# A nanobody against a DUF3221 protein

The target is a DUF3221 domain-containing protein from Ignatzschineria, and the sequence here may be just one domain of it. Its modelled binding site combines strand residues with a neighbouring loop.

Target sequence: MKKLMLIGSTLLLLAGCATGLEDGLGSYSGKGKVVSIVMNEEGNSEIDVETADKKHIPVIVSGEATVYPGQEVSIKRNSRGFGSVTAL

Starting nanobody (VHH): EVQLVESGGGLVQPGGSLRLSCAASGFTISTYMMAWYRQAPGKGRELVAGITLSGTTNYADSVKGRFTISRDNAKNTLYLQMNSLRPEDTAVYYCAAFAVTRQRGVDSIVYWGQGTLVTVSS

The two are predicted to dock like this:
């Protein structure tokens, strides 16, 4: 009967993800190149940035993005992914 | 079918002007982030100018004050006005459109034109 009360945990996880990113990356500052942009349900932009060591760092910025794929950028994000992306 | 077709490239003397056009079909440009990129011989493709869904523009530092991006939504066409051209502006210029999805985990769709050659030379 081991099953499986996992279901309660699953619901808690969904409720806990109402805002921001729960990706385990923590706070981050660095440089990279924009690879993709997605506007989320709240009207903010989630910008995926690839670093020189090929890691992908998502950043949520307020409103529409002002950077473009292929652009070199400086990024800052807090532990929930909110931050800034600035063209270099 | 989605298509971007650039035109307006050519040979021009330093200090001259050209206007590039990018006619879009198969989608409405006002719902995409639109941009001009260029690729000079032996170099990578670089952003020249972009225009957001709301109409906010930005420019590479090397072209600020000389180039102007604009769009005509009624004609479904993107423009690049290039003034005070320099030999270092010589490149193939590409129109690009970036579909921005509202759903996490779905990649943006990118469309590219075939390019139009701009040569700035005496």
């Amino acid at each position: 009967m081991k099953k499986l009360m996992l279901i309660g945990s699953t619901l808690l996880l969904l409720a806990g993800c109402a805002t921001g990113l729960e990706d385990g990356l923590g706070s981050y500052s660095g440089k990279g190149k924009v690879v993709s942009i997605v506007m989320n349900e709240e009207g903010n932009s989630e910008i995926d940035v690839e670093t020189a060591d090929k890691k992908h760092i998502p950043v949520i910025v307020s409103g529409e993005a002002t950077v473009y794929p292929g652009q070199e950028v400086s990024i800052k994000r807090n532990s929930r992914g909110f931050g800034s992306v600035t063209a270099l | 079918e989605v298509q971007l077709v650039e035109s307006g490239g050519g040979l021009v003397q330093p200090g001259g002007s050209l206007r590039l056009s990018c006619a879009a079909s198969g989608f409405t440009i006002s719902t995409y982030m639109m941009a001009w990129y260029r690729q000079a011989p032996g170099k990578g493709r670089e952003l020249v100018a972009g225009i957001t869904l709301s109409g906010t523009t930005n420019y590479a530092d090397s072209v600020k004050g000389r180039f102007t991006i604009s769009r005509d939504n009624a004609k479904n066409t993107l423009y690049l006005q290039m003034n005070s051209l320099r030999p270092e502006d010589t490149a193939v210029y590409y129109c690009a459109a970036f579909a921005v999805t509202r759903q996490r985990g779905v990649d943006s769709i990118v469309y590219w034109g075939q390019g139009t050659l701009v040569t700035v030379s005496s």

Numbering runs sequentially along each chain, with no antibody scheme. All structures and binding effects here come from computation rather than measurement.

At the start, the binder's Met33, Ala35, Leu47 and Phe98 gather around target Tyr68. Of the binder's three variable loops, CDR2 hydrogen-bonds to target Glu64, Thr66 and Tyr68, while CDR3 follows the target strand carrying Ile37 and Met39. Each variant makes its swaps in the running best, initially this nanobody, and is compared with it. Swaps carry forward only when a variant comes out ahead.

## CDR2 and CDR3 along the target's loop and strand

Thr52Lys+Asn58Gln+Thr101Phe comes out behind in the prediction. Beforehand, Thr52 hydrogen-bonds to target Glu64, Asn58 to the backbone of target Thr66, and Thr101 pairs backbones with target Met39. Longer side chains may not fit these close contacts, but the variant cannot be placed reliably, and no single swap can be blamed.

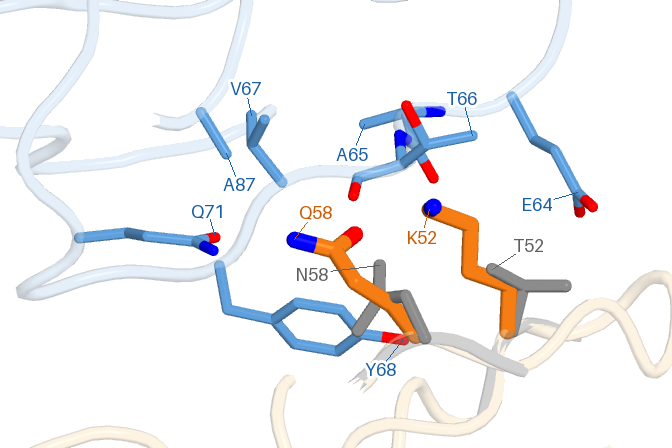
Thr52Lys+Asn58Gln laid onto the earlier pose near target Glu64, Thr66 and Tyr68, with old side chains gray, new ones orange and target residues blue. The close-ups each come from a single predicted structure, whose polar contacts are dashed; the text follows the consensus of the predictions, so the two can differ.

Gln103Arg+Val106Gly is predicted to be tolerated, with no real gain. Both positions only graze target Val38 before and after, and Arg103 brushes target Glu41 without forming a salt bridge.

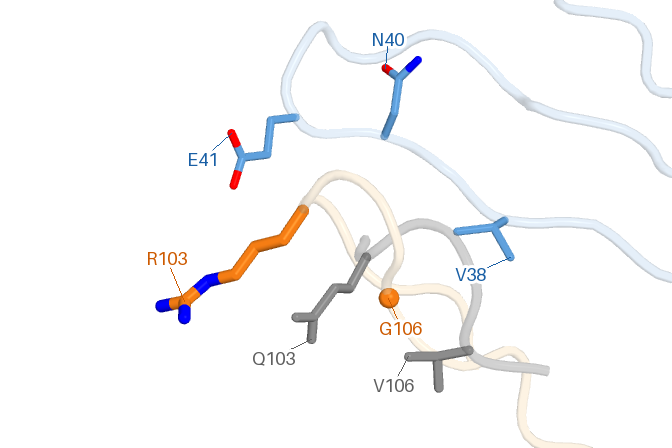
Gln103Arg+Val106Gly beside target Val38, Asn40 and Glu41.

Met34Ile+Arg102Ile comes out about level in the prediction. Position 34 stays at the fringe of target Tyr68, while Ile102 trades arginine's glancing contacts for hydrophobic packing against target Met39. The binder shifts and Asn58 gains a hydrogen bond to target Tyr68, yet these additions bring no net benefit.

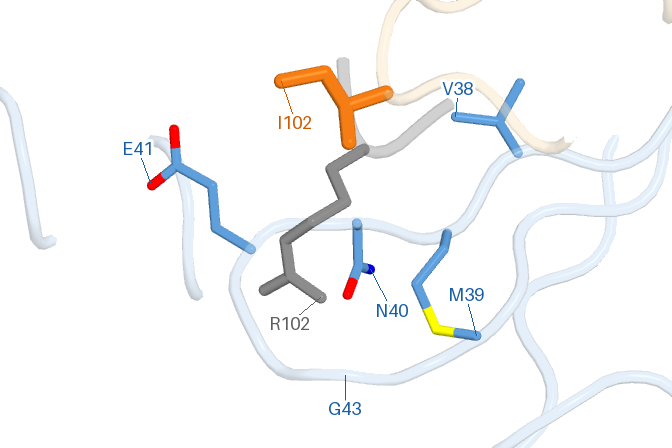
Arg102Ile near target Val38, Met39 and Glu41.

Ser54Arg+Thr101Ser is predicted to be damaging. Ser54 holds target Glu64 through both backbone and hydroxyl, and Thr101 bonds to the backbone of target Met39. The variant has no dependable model. Arginine complements glutamate in charge, but may be too long to reproduce serine's geometry.

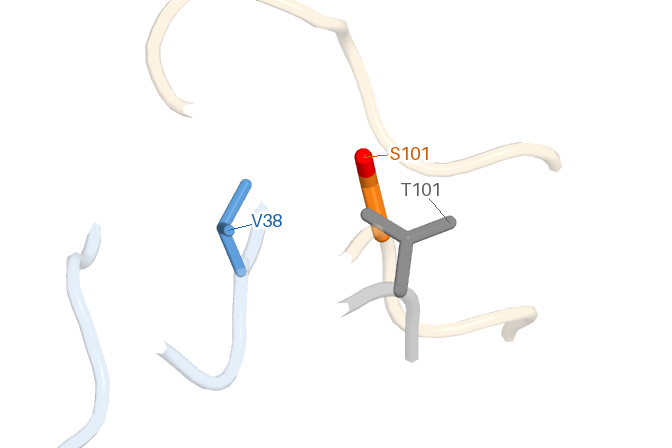
Thr101Ser next to target Val38.

With Val106Gly+Val110Glu, the design comes out ahead in the prediction and becomes the running best. Position 106 loses its faint contact with target Val38, and position 110 has no lasting contact in either form, so the contacts do not explain the gain. Val106Gly also appears in an earlier, level variant, which points tentatively to Glu110.

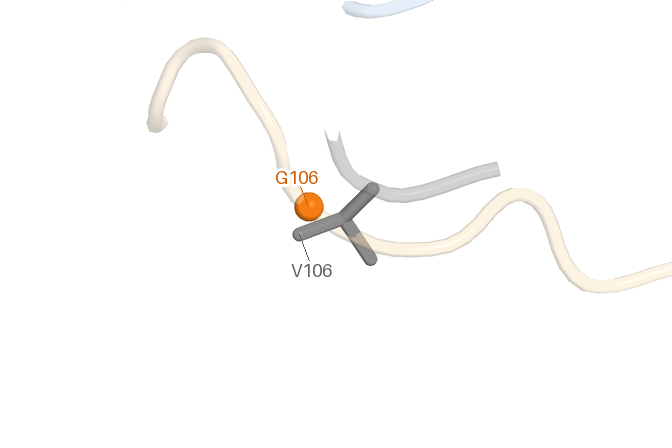
Val106Gly, with no target residue close enough to draw.

## Around target Tyr68 and Glu64

Gly50Ala+Leu53Phe falls far behind in the prediction. In the running best, Gly50 lies lightly against target Tyr68 and Leu53 against target Glu64; the variant finds no reliable placement. Glycine has no side chain, so even a methyl group could crowd the tyrosine, although Phe53 may contribute.

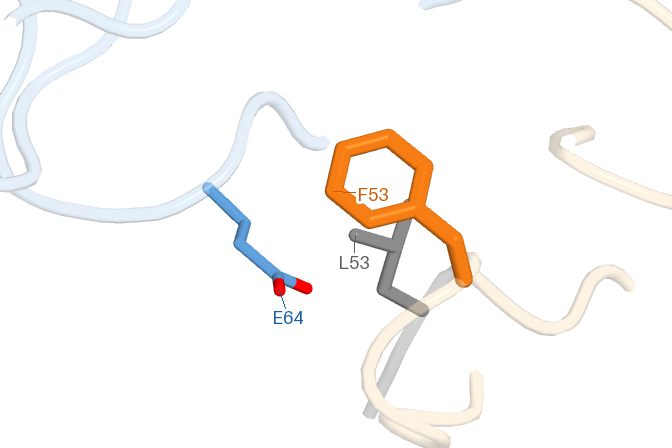
Leu53Phe beside target Glu64.

Leu53Pro+Ala99Asp is predicted to be advantageous, and both swaps carry forward. Pro53 remains marginal to target Glu64, and Asp99 loses alanine's slight contact with target Ile37. Nearby, Met33 now reaches target Ala65, Val100 exchanges packing against target Met39 for a backbone hydrogen bond with it, and Arg104 stops resting on target Glu46. The benefit may therefore be indirect, arising from loop shape.

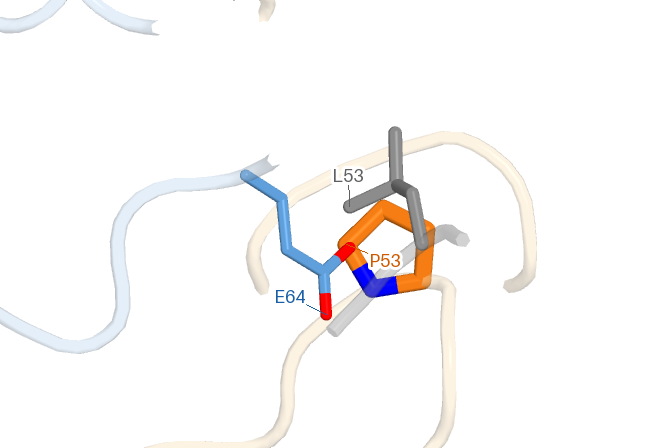
Leu53Pro beside target Glu64.

For Phe98Ala+Val100Ile, the predicted damage is large. The Phe98 ring lies against target Tyr68 and Pro69, and alanine reaches neither. Ile100 keeps valine's contacts with target Ile37 and Met39, making the missing ring the likelier cause. Met33 also loses target Ala65, and new packing by the binder's Asn58 and Ile109 does not compensate.

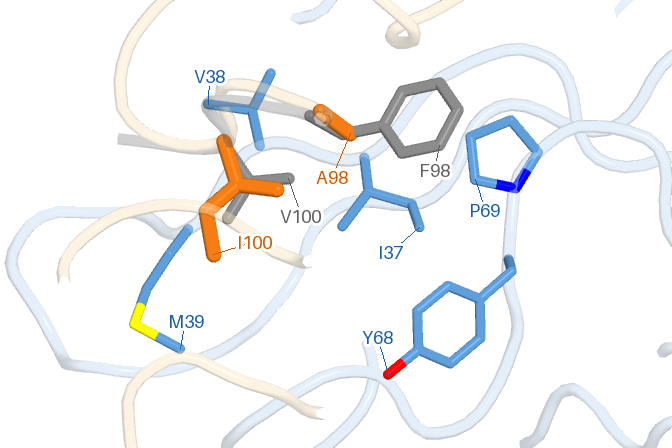
Phe98Ala+Val100Ile among target Ile37, Met39, Tyr68 and Pro69.

Met33Glu+Ile51Ser comes out far behind in the prediction. Glu33 retains methionine's packing against target Ile37 and Tyr68, and adds hydrogen bonds to that tyrosine and the backbone of target Ala65. Ser51 preserves the backbone bond to target Tyr68. Burying a charge may cost more than the new bonds repay, and losing isoleucine may loosen the nanobody's own core.

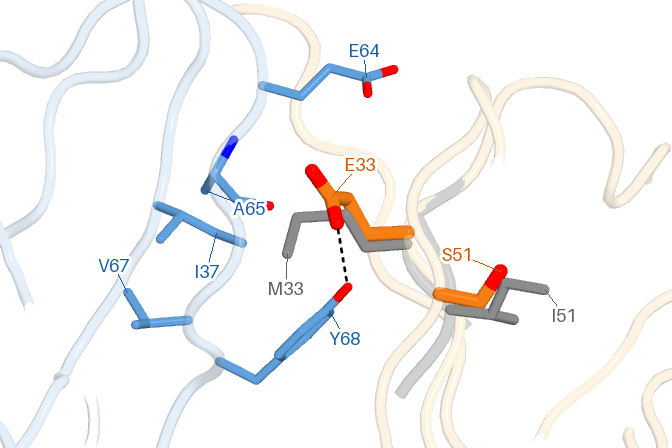
Met33Glu+Ile51Ser near target Ile37, Ala65 and Tyr68.

Gly50Glu+Thr56Ile+Phe98Asp is predicted to be severely damaging. It removes the ring that meets target Tyr68 and Pro69, introduces acids at positions bordering that tyrosine, and alters a residue that only skims target Glu64 and Thr66. Charge probably suits this snug, largely nonpolar region poorly, though there is no trustworthy structure to inspect.

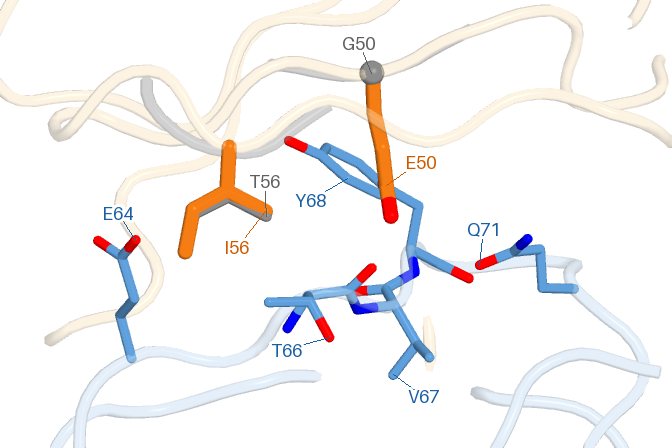
Gly50Glu+Thr56Ile laid onto the earlier pose near target Glu64, Thr66 and Tyr68.

## CDR3 at the strand, with CDR2 alongside

The prediction puts Val100Ser+Asp107Val behind the running best. Val100 nestles against target Ile37 and pairs backbones with target Met39, whereas serine merely brushes that methionine. Val107 gains only a faint contact with target Val38, and Thr52 picks up a backbone bond to target Tyr68. Valine favors extended strands, so its loss may cost both packing and backbone alignment.

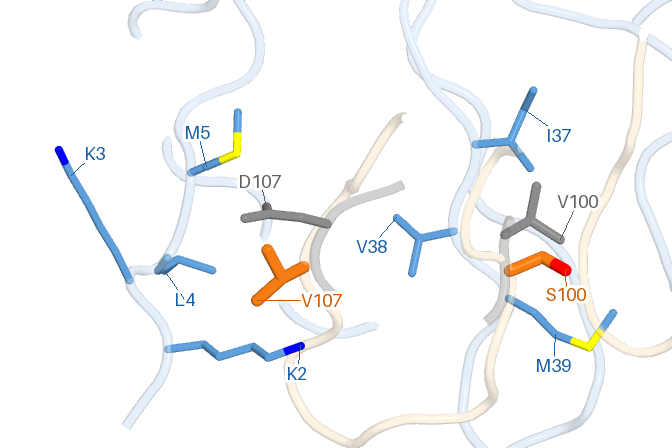
Val100Ser+Asp107Val with target Ile37, Val38, Met39 and Lys2 through Met5.

Asn58Ala+Val100Arg+Arg102Tyr is predicted to be damaging. Ala58 gives up hydrogen bonds to target Thr66 and Gln71. Arg100 keeps the backbone pairing but leans on target Met39 instead of target Ile37. Arg102, which in the running best forms a salt bridge with target Glu46, becomes a tyrosine lying against target Glu41. Any of these losses could matter.

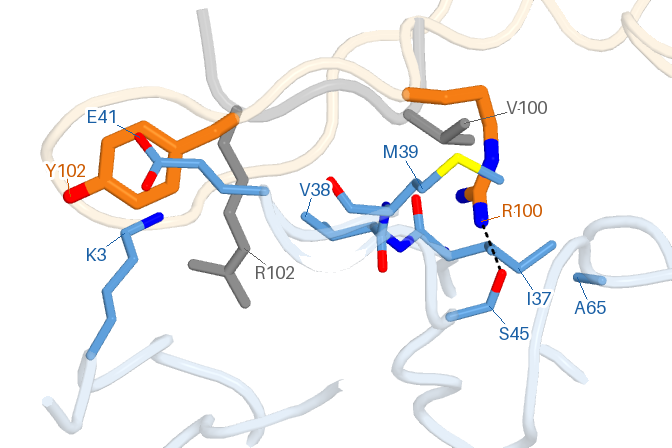
Val100Arg+Arg102Tyr near target Ile37, Met39 and Glu41.

Gly50Ser+Arg102Lys lands far behind in the prediction. No reliable model shows what becomes of the light Gly50 contact with target Tyr68 or the salt bridge to target Glu46. Lysine keeps the charge, and isoleucine is tolerated at 102 in an earlier variant, so suspicion falls on the added side chain at 50.

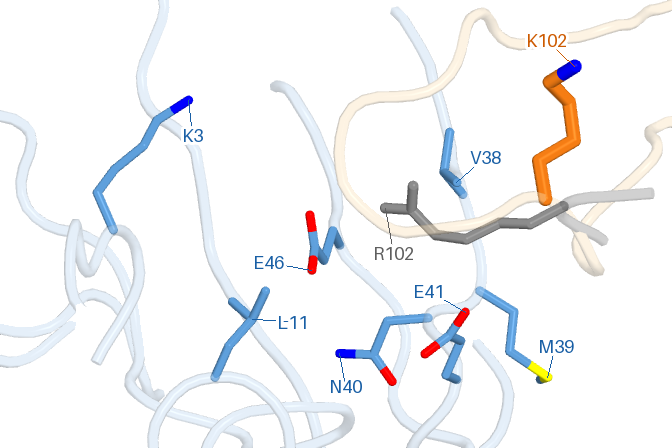
Arg102Lys near target Val38, Glu41 and Glu46.

## CDR1 and CDR2 against the target loop

Gly50Val+Asn58Thr is predicted to be very damaging. Valine adds branched bulk beside target Tyr68, and threonine may not reproduce asparagine's bonds to target Thr66 and Gln71. The placement is uncertain, but crowding would fit the other results at position 50.

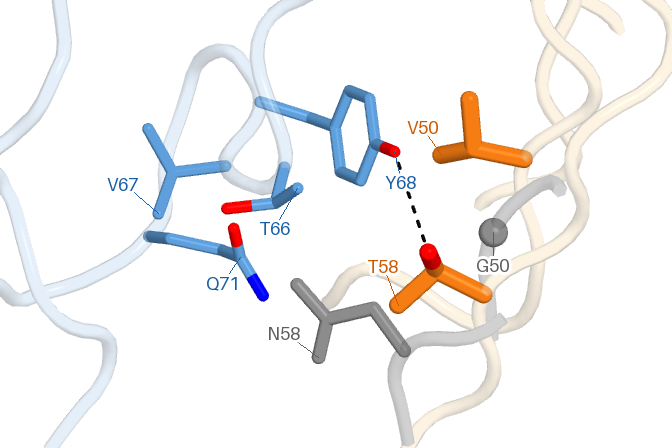
Gly50Val+Asn58Thr beside target Thr66, Tyr68 and Gln71.

With Met33Asn+Pro53Lys, the design drops far behind in the prediction. The shorter, polar Asn33 loses methionine's packing across target Ile37, Ala65 and Tyr68, while position 53 remains peripheral. The binder shifts, and Ser54 loses its backbone bond to target Glu64 as Thr52 gains one to target Tyr68. Together with the Glu33 variant, this suggests that position 33 needs a hydrophobic side chain.

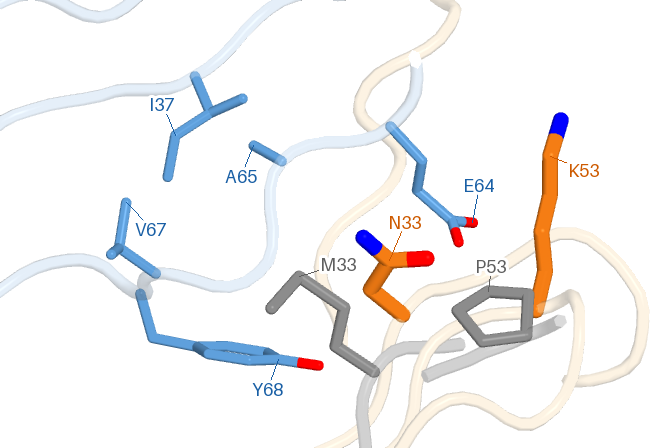
Met33Asn+Pro53Lys near target Ile37, Glu64 and Tyr68.

Heavy damage is predicted for Gly50Phe+Thr52Ile. A large ring replaces the glycine next to target Tyr68, and isoleucine lacks the hydroxyl that Thr52 offers target Glu64. Both are plausible causes, though the new contacts cannot be modelled with confidence.

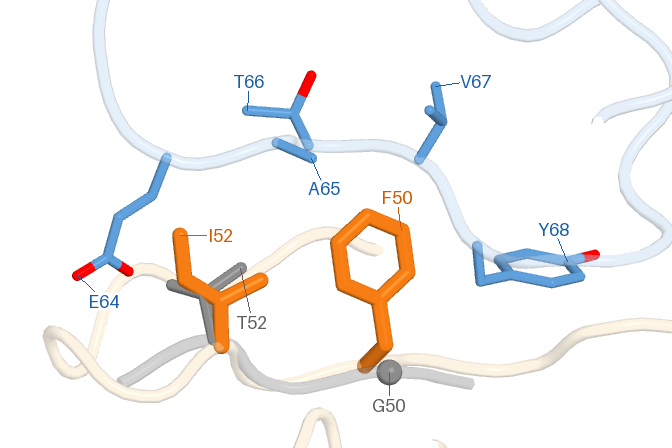
Gly50Phe+Thr52Ile along the target loop from Glu64 to Tyr68.

Thr52Ser+Pro53Tyr+Thr56Asn is predicted to be tolerated, leaving the running best unchanged. Ser52 keeps the hydrogen bond to target Glu64, Asn56 adds another, and Tyr53 settles against target Met39 and Glu64. However, the binder shifts and Met33 loses target Ala65, so gains and losses may cancel. A small hydroxyl side chain appears sufficient at 52.

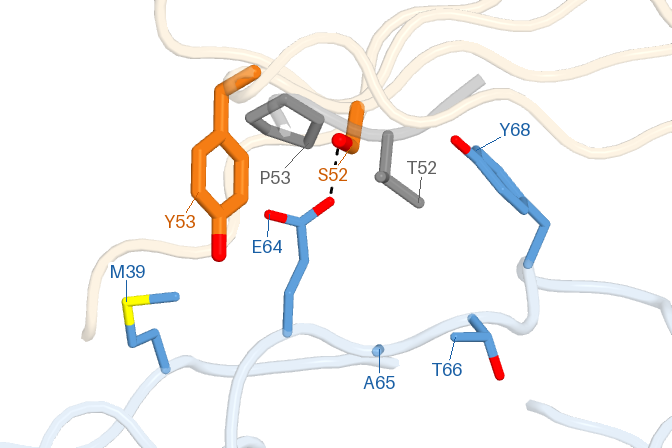
Thr52Ser+Pro53Tyr near target Met39, Glu64 and Tyr68.

Pro53Ile+Asn58Val+Arg104Asp comes out ahead in the prediction and becomes the running best. Val58 trades hydrogen bonds to target Thr66 and Gln71 for packing against target Thr66 and Tyr68. Position 53 still only skims target Glu64, and 104 has no persistent contact before or after. Extra nonpolar cover for the tyrosine is a plausible explanation, although no variant isolates it.

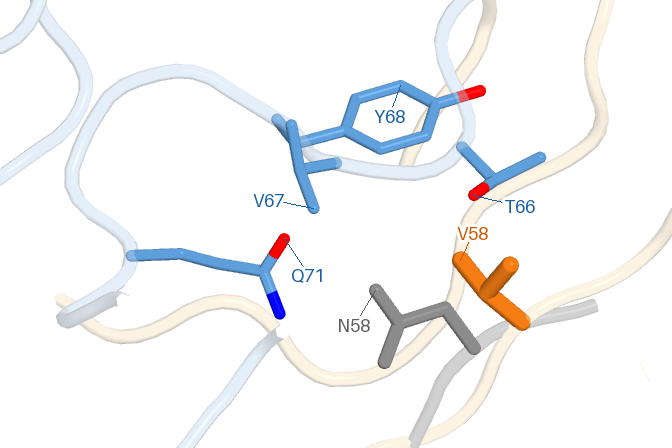
Asn58Val beside target Thr66, Tyr68 and Gln71.

## The interface as a whole

The best design overall carries Leu53Ile+Asn58Val+Ala99Asp+Arg104Asp+Val106Gly+Val110Glu. It comes out far ahead of the start in the prediction, with a confidently modelled interface.

Final sequence: EVQLVESGGGLVQPGGSLRLSCAASGFTISTYMMAWYRQAPGKGRELVAGITISGTTVYADSVKGRFTISRDNAKNTLYLQMNSLRPEDTAVYYCAAFDVTRQDGGDSIEYWGQGTLVTVSS

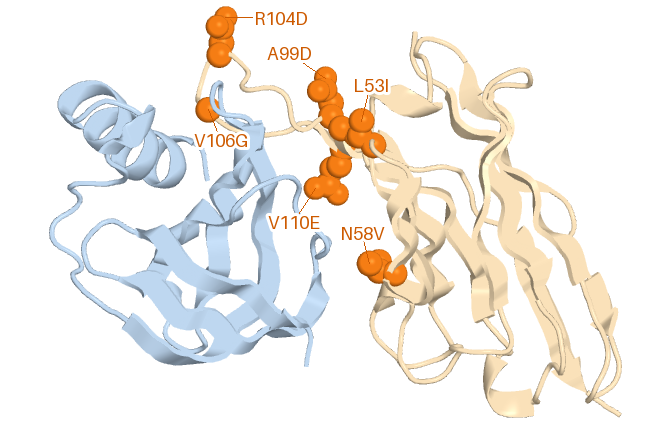
The final complex, with the target pale blue, the binder pale orange and side chains that differ from the start as orange spheres.

The predictions favor a binder that encloses target Tyr68 in nonpolar side chains: Met33, Ala35, Leu47, Val58 and an aromatic Phe98. Glycine at 50 seems to leave the necessary room, since every variant replacing it falls far behind, though always with other swaps present. The binder's backbone at 34 and 51 hydrogen-bonds to the tyrosine, and its Tyr37 bonds to the backbone of target Pro69.

At target Glu64, the predictions favor small hydroxyl side chains at binder positions 52 and 54, while 53 accepts several shapes. Along the strand, they favor a branched hydrophobic residue at 100 that covers target Ile37 and pairs backbones with target Met39. Ser108 bonds to the backbone of target Ile37, and Arg102 forms a salt bridge with target Glu46, although that arginine is not shown to be essential.

The changes to avoid, on these predictions, are any side chain at 50, a polar or charged residue at 33 or 100, loss of the ring at 98, and long basic residues at 52 or 54, even with a glutamate next door.